# Side-chain swaps in a nanobody against a DUF4911 protein

The target is a bacterial DUF4911 domain-containing protein.

Target sequence: MQITYLRIARAKIAWFKFILEGYDGLCILSTVDRDKGLVSVTYHPSSTAELFALLAALSPDLSPYWAPGAGTDV

Starting nanobody, numbered sequentially along the chain: QVQLQESGGGSVQAGGSLRLSCVASGSISSLRYDDWYRQAPGKQRELVAGINAYGRTDYGDFVKGRFTISRDNAKNTVYLQMDSLKPEDTAVYYCAALIIYSSRGAGRYWGHGTQVTVSS

Modelled complex:
């Protein structure tokens, strides 16, 4: 299993979880720090291409905030 | 490629109802999330409603039970039933879809928008 970390808008965490739960077996979303918008995404290596394609497609919806260094976690 | 086309917008008096439709064509998959957004002049686009692949729905807080999203998979059409409309619901309404095709691809698609105008 692999883990990547994302900083997203706090208000989008529930929406993001709702989206990911619609794609059975893709990943597990965990809230690491709700106030800072930090979440972890746990996934099997075989799902890497699909997960990151979905994340790229959702990037404008998740990232109304921009900060230097945001999204540098893997 | 997926094309989305909205219809059903128009002008209505406060308290009235409208039903928006969004027809999808092209490379469609059952692994899809569909949603409606709206944008009023000078405001950011905001989520109105979403429906996931399992048919579960979610709504923006301002909806307060007045709108209902639904999907007819046989027609590749997503609906937004809007009841008890208020002047503050005046906006351009956009449908969107997030589609996963296989383990290798996903796409986020947007319609062109339909105007909804609610007069007092």
């Amino acid at each position: 299993m692999q883990i990547t970390y994302l900083r997203i808008a706090r208000a989008k965490i529930a929406w993001f979880k709702f989206i990911l739960e619609g794609y059975d077996g893709l990943c597990i979303l965990s809230t690491v720090d709700r106030d800072k918008g930090l979440v972890s995404v746990t996934y099997h290596p075989s799902s890497t291409a699909e997960l990151f394609a979905l994340l790229a497609a959702l990037s404008p919806d998740l990232s109304p905030y921009w900060a230097p260094g945001a999204g540098t976690d893997v | 490629q997926v094309q989305l086309q909205e219809s059903g917008g128009g002008s209505v008096q406060a308290g009235g109802s409208l039903r928006l439709s969004c027809v999808a064509s092209g490379s469609i998959s059952s692994l899809r999330y569909d949603d409606w957004y709206r944008q009023a002049p000078g405001k950011q686009r905001e989520l109105v409603a979403g429906i996931n692949a399992y048919g579960r729905t979610d709504y923006g807080d301002f909806v307060k039970g007045r709108f209902t999203i639904s999907r007819d998979n046989a027609k590749n059409t997503v609906y937004l039933q809007m009841d008890s409309l208020k002047p503050e619901d005046t906006a351009v309404y956009y449908c969107a879809a997030l589609i996963i095709y296989s383990s290798r691809g996903a796409g986020r698609y947007w319609g062109h928008g339909t105007q909804v105008t609610v007069s007092s």

All structures and binding effects here are computed, not measured.

## Mutant 1: S103E

Does S103E damage the interface?

Result: Yes, binding likely suffers. The binder's S103, in CDR3, has no lasting target contact, and the mutant cannot be placed reliably. Repulsion from the target's nearby E50 is one possible cause. The starting design remains the incumbent.

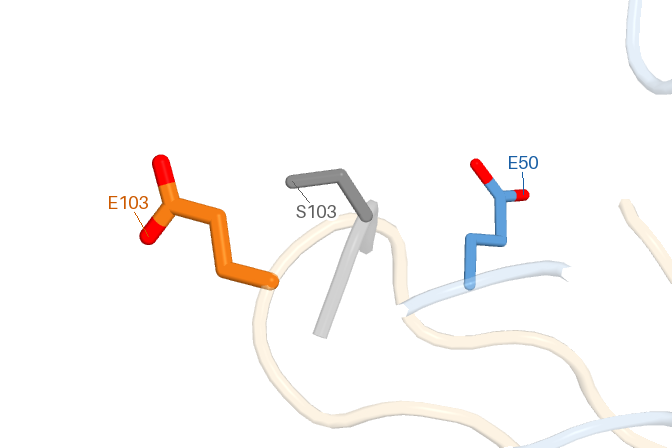
S103E overlaid on the earlier pose near target E50, with the old side chain gray, the new one orange and target residues blue. The close-ups each come from a single predicted structure, whose polar contacts are dashed; the description keeps to bonds found in a majority of the models.

## Mutant 2: I100L

Does I100L make this nanobody a weaker binder?

Result: No, a stronger one is predicted. Both side chains at this CDR3 position rest against the target's Y23, E50 and L54. Leucine branches farther from the backbone, which may let the loops settle better: binder Y54 gains a hydrogen bond to target D24, and binder R104 now meets target A49 and E50. The swap is kept.

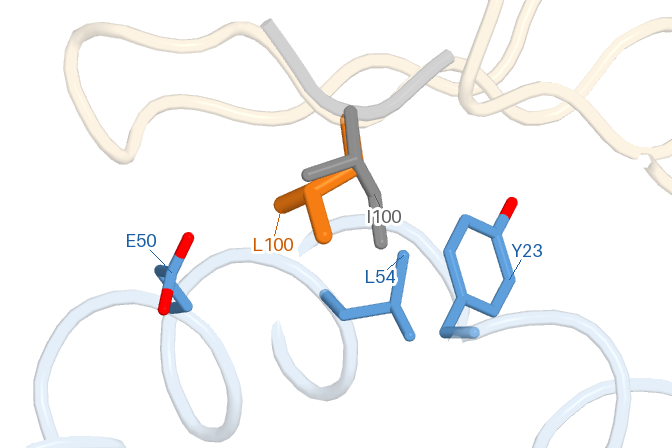
I100L beside target Y23, E50 and L54.

## Mutant 3: Y54S and R56M

Is binding preserved, improved or reduced following Y54S and R56M?

Result: Greatly reduced, by prediction. In the incumbent's CDR2, Y54 lies against target G22 and hydrogen-bonds to D24, while R56 leans on target F18. The mutant finds no convincing fit. Serine may be too short to replace tyrosine, but neither swap is tested alone. Both are dropped.

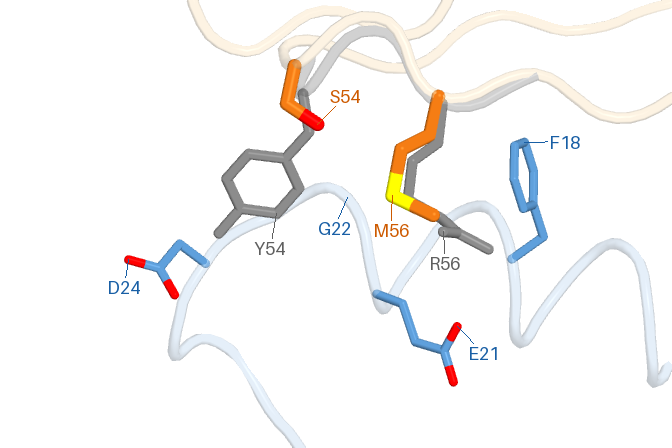
Y54S and R56M overlaid on the earlier pose near target F18, E21, G22 and D24.

## Mutant 4: R56K and G105S

What would you expect R56K and G105S to do to binding strength, if anything?

Result: Probably increase it. Lysine at CDR2 position 56 keeps the positive charge and the contact with target F18, while CDR3 position 105 still only grazes target A53. These contacts do not explain the gain or show which swap matters. Both carry forward.

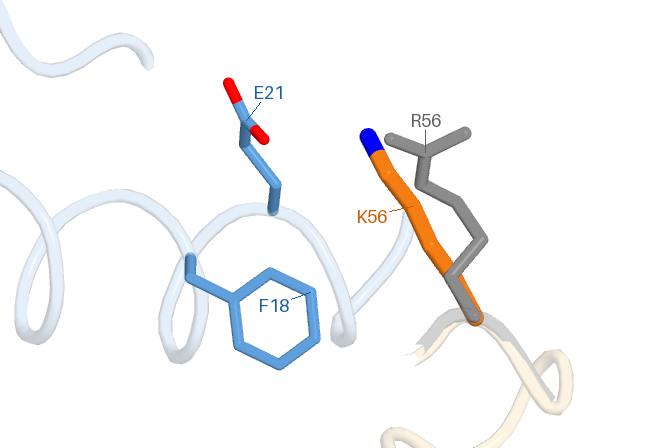
R56K beside target F18 and E21.

## Mutant 5: N52Y and L100I

If N52Y and L100I were made, would binding suffer?

Result: Yes, predicted binding would suffer badly. The binder's N52, in CDR2, sits against target F18 and G22, where a tyrosine ring may not fit. L100I also undoes the earlier favorable swap beside target Y23, E50 and L54, so both could contribute. No dependable complex emerges, and the incumbent stays.

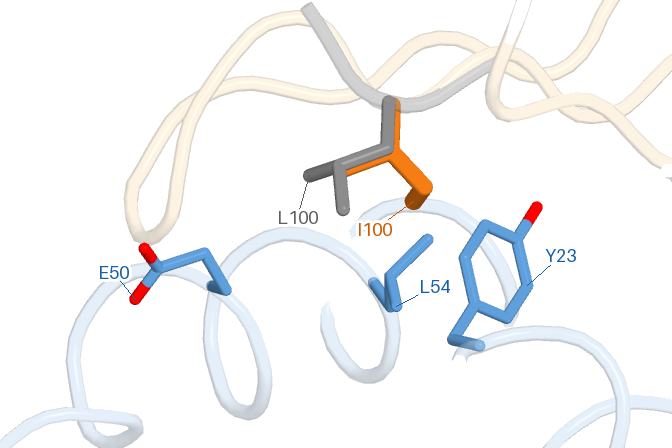
L100I overlaid on the earlier pose near target Y23, E50 and L54.

## Mutant 6: Y33L and L98G

Do Y33L and L98G damage the interface?

Result: Yes, binding likely suffers severely. Y33, in CDR1, hydrogen-bonds to target W15 and touches F18 and I19. L98, in CDR3, nestles among target Y23, L54 and L58, and its backbone hydrogen-bonds to Y23. Shrinking both plausibly strips away hydrophobic packing, and the mutant's placement is uncertain. Neither swap is kept.

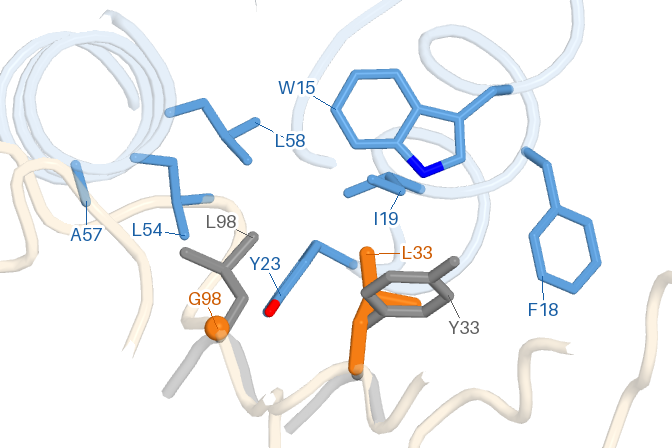
Y33L and L98G overlaid on the earlier pose near target W15, F18, I19, Y23, L54 and L58.

## Mutant 7: Y33F and L98F

Do Y33F and L98F make the nanobody a weaker binder?

Result: Yes, a far weaker one is expected. Phenylalanine lacks the hydroxyl that binder Y33 offers target W15, and it may be too bulky for the space L98 fills beside target Y23, L54 and L58. The modelled complex is unreliable, and either swap could be responsible. The incumbent stands.

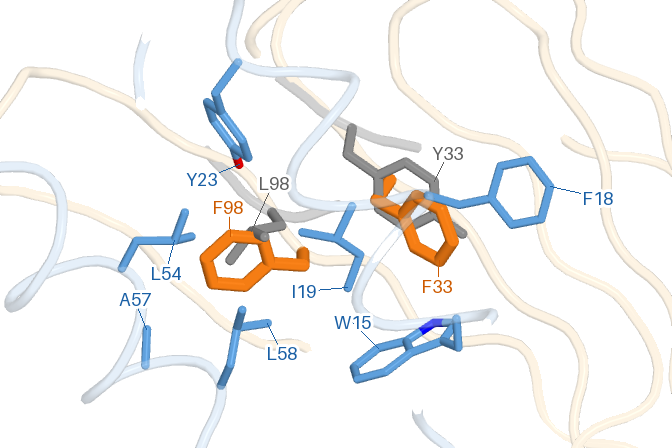
Y33F and L98F beside target W15, F18, I19, Y23, L54 and L58.

## Mutant 8: G107R

Is binding preserved, improved or reduced following G107R?

Result: Sharply reduced, as computed. This CDR3 position only brushes target A57 with either residue, but binder R104 loses a salt bridge to target E50. Glycine may allow a loop shape that arginine disturbs, so the effect is probably indirect. G107 stays.

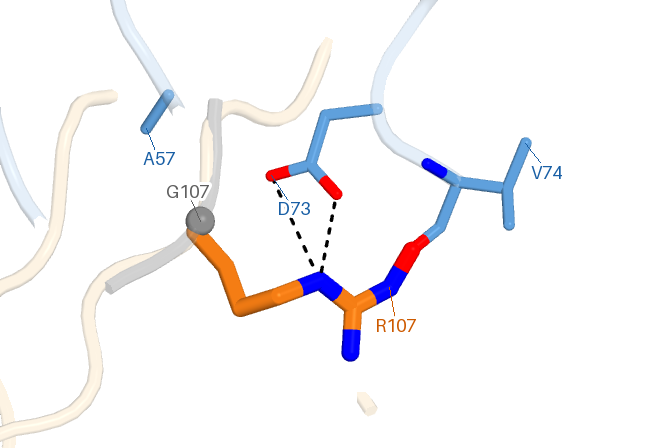
G107R with target A57, D73 and V74.

## Mutant 9: Y33W and I51M

What would you expect Y33W and I51M to do to binding strength?

Result: Probably weaken it greatly. Tryptophan replaces the hydroxyl-bearing ring of binder Y33 with a larger one beside target W15, F18 and I19. I51, in CDR2, hardly reaches target F18, though it may support its loop. The mutant has no clear docking position, and the two effects cannot be separated here. Both swaps are discarded.

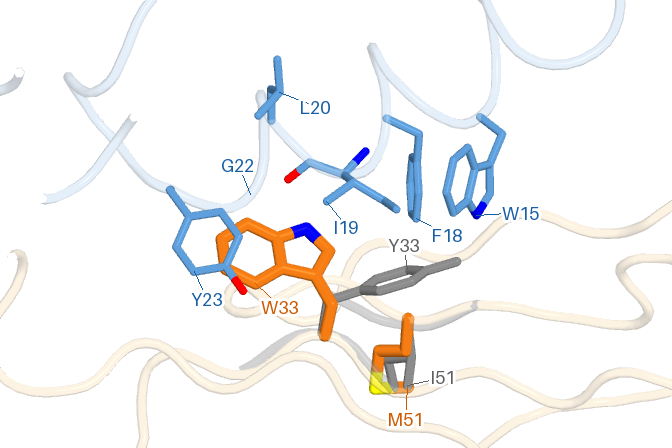
Y33W and I51M overlaid on the earlier pose near target W15, F18, I19 and Y23.

## Mutant 10: T57P and S105D

If T57P and S105D were made, would binding suffer?

Result: Yes, heavily, according to the prediction. The binder's T57 and S105 only skim target F18 and A53, respectively, so direct contacts hardly explain why no trustworthy fit emerges. Proline might distort the CDR2 backbone, or aspartate might be unwelcome near the target's acidic E50. The incumbent holds.

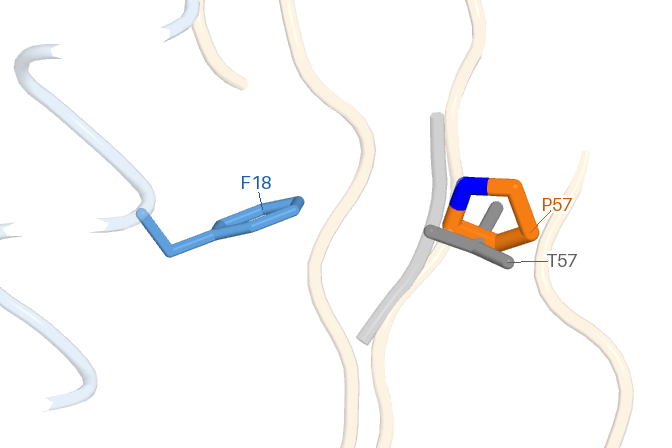
T57P overlaid on the earlier pose near target F18.

## Mutant 11: L98F

Does L98F alone damage the interface?

Result: Yes, binding likely suffers greatly. Binder L98 fits against target Y23, L54 and L58, whereas the phenylalanine mutant cannot be positioned with confidence. A rigid ring probably crowds this spot despite being hydrophobic. This swap could by itself account for mutant 7, leaving the effect of Y33F unknown. L98 stays.

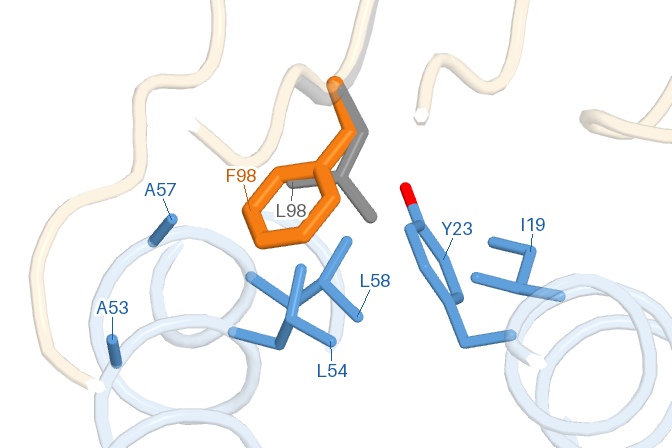
L98F overlaid on the earlier pose near target I19, Y23, L54 and L58.

## Mutant 12: R108F

Does R108F make the nanobody a weaker binder?

Result: Yes, much weaker in the model. R108, in CDR3, lies along target A57 and forms a salt bridge with target D61. Phenylalanine cannot pair with that charge, which may be why the mutant lacks a well-defined placement. R108 is retained.

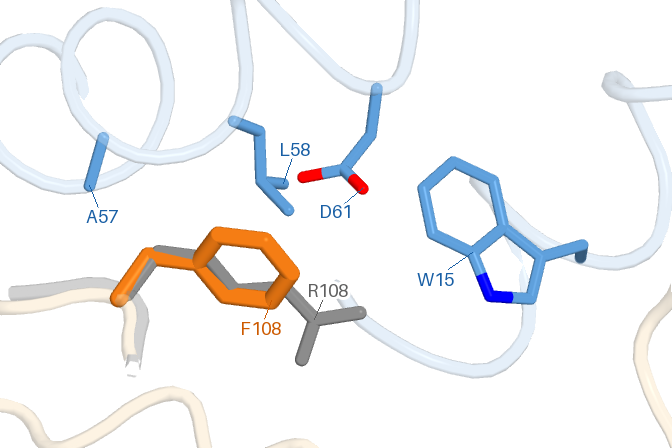
R108F overlaid on the earlier pose near target W15, A57, L58 and D61.

## Mutant 13: T57W and R108D

Is binding preserved, improved or reduced following T57W and R108D?

Result: Predicted binding is steeply reduced. R108D puts a negative charge where the binder paired with target D61, and T57W adds bulk where it scarcely touched target F18. No reliable complex results. Mutant 12 suggests that losing arginine is enough, though tryptophan may add to the cost. Neither swap carries forward.

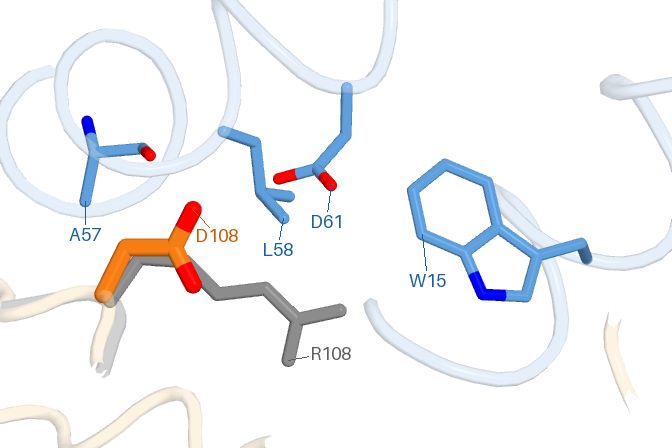
R108D overlaid on the earlier pose near target W15, A57, L58 and D61.

## Mutant 14: Y54K

What would you expect Y54K to do to binding strength, if anything?

Result: Probably increase it. The binder's tyrosine hydrogen-bonds to the backbone of target D24. Lysine instead forms a salt bridge with D24 and hydrogen-bonds to the backbone of target E21, still touching G22. Binder N52 gains a hydrogen bond to the backbone of target F18, and binder A53 meets target G22 and Y23.

In exchange, binder L98 loses its packing and backbone hydrogen bond with target Y23, and binder R104 its salt bridge with target E50. Matching CDR2 to this acidic patch apparently outweighs those losses. This mutant becomes the incumbent.

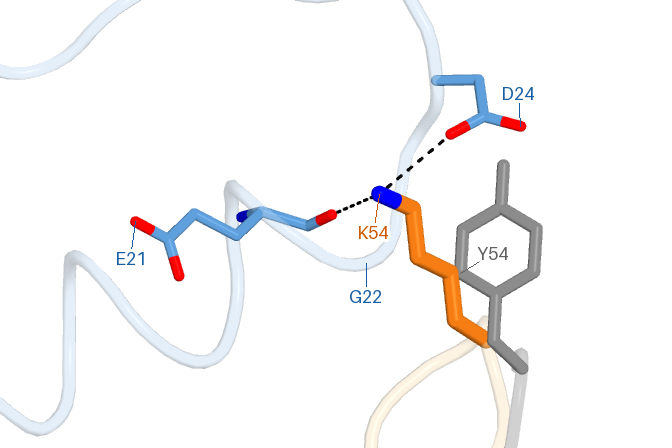
Y54K beside target E21, G22 and D24.

## Mutant 15: R104K and S105A

If R104K and S105A were made, would binding suffer?

Result: No, it is predicted to improve. K104, in CDR3, keeps arginine's contacts with target A49 and E50 and restores the salt bridge to E50. Binder A105, like serine, only grazes target A53. The charge pair is a plausible explanation, but neither swap is isolated. Both are kept.

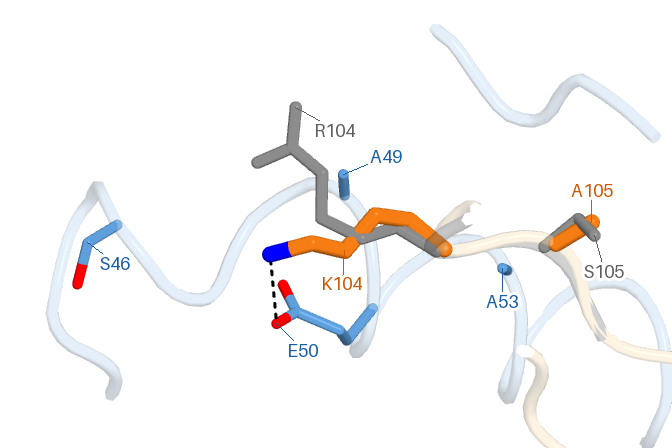
R104K and S105A beside target S46, A49, E50 and A53.

## Mutant 16: Y33W

Does Y33W alone damage the interface?

Result: Yes, binding likely suffers greatly. Tryptophan still touches target W15, F18 and I19, and binder L98 regains contact with target Y23, but the hydrogen bond to W15 disappears. A larger ring seems a poor substitute for tyrosine's fit and hydroxyl. The incumbent stays.

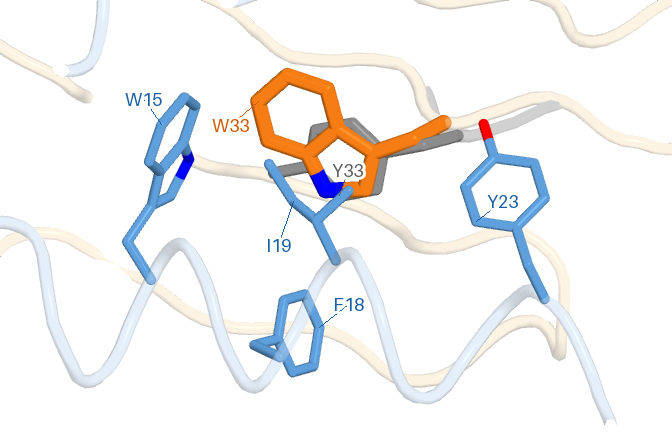
Y33W beside target W15, F18, I19 and Y23.

## Mutant 17: Y33M

Does Y33M make the nanobody a weaker binder?

Result: Yes, weaker by prediction. Methionine touches target W15 and I19 but gives up the hydrogen bond, and both it and binder K56 lose contact with target F18. The binder's D35 and Y37 gain hydrogen bonds to W15, perhaps making this milder than Y33W. Y33 stays.

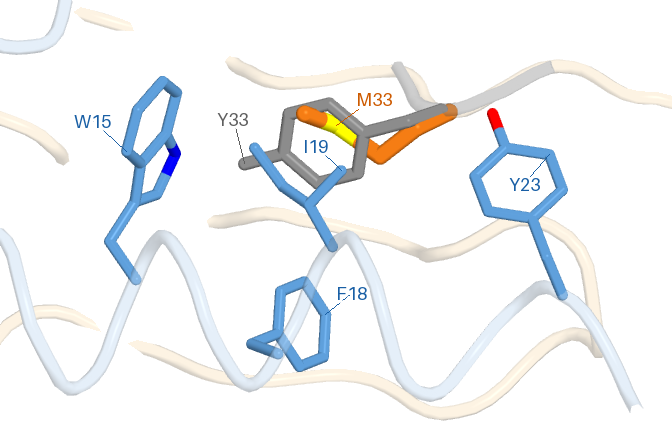
Y33M beside target W15, F18, I19 and Y23.

## What this target wants from a binder

The best design is mutant 15, which differs from the start by Y54K, R56K, I100L, R104K and G105A. It is predicted to bind far better than the start, with a confidently modelled interface.

Final sequence: QVQLQESGGGSVQAGGSLRLSCVASGSISSLRYDDWYRQAPGKQRELVAGINAKGKTDYGDFVKGRFTISRDNAKNTVYLQMDSLKPEDTAVYYCAALILYSSKAAGRYWGHGTQVTVSS

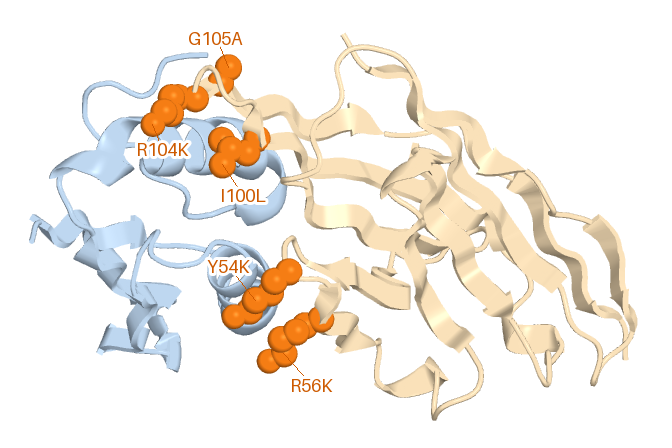
The final complex, with the target pale blue, the binder pale orange and side chains that differ from the start as orange spheres.

The predictions favor a closely fitted hydrophobic center. Binder position 33 does best with tyrosine, which covers target W15, F18 and I19 and hydrogen-bonds to W15. Leucine suits position 98, against target L54 and L58, and position 100, against target Y23, E50 and L54.

Around that center, they favor positive side chains facing the target's acids: binder K54 with D24, K104 with E50 and R108 with D61. The binder's N52 and K56 flank target F18, although the evidence for positions 52, 56 and 104 comes only from paired swaps.

They argue against tryptophan or methionine at binder position 33, phenylalanine at 98, glutamate at 103, arginine at 107 and losing the positive charge at 108. Even CDR3 positions with little target contact call for care, possibly because they help position the residues that carry the interface.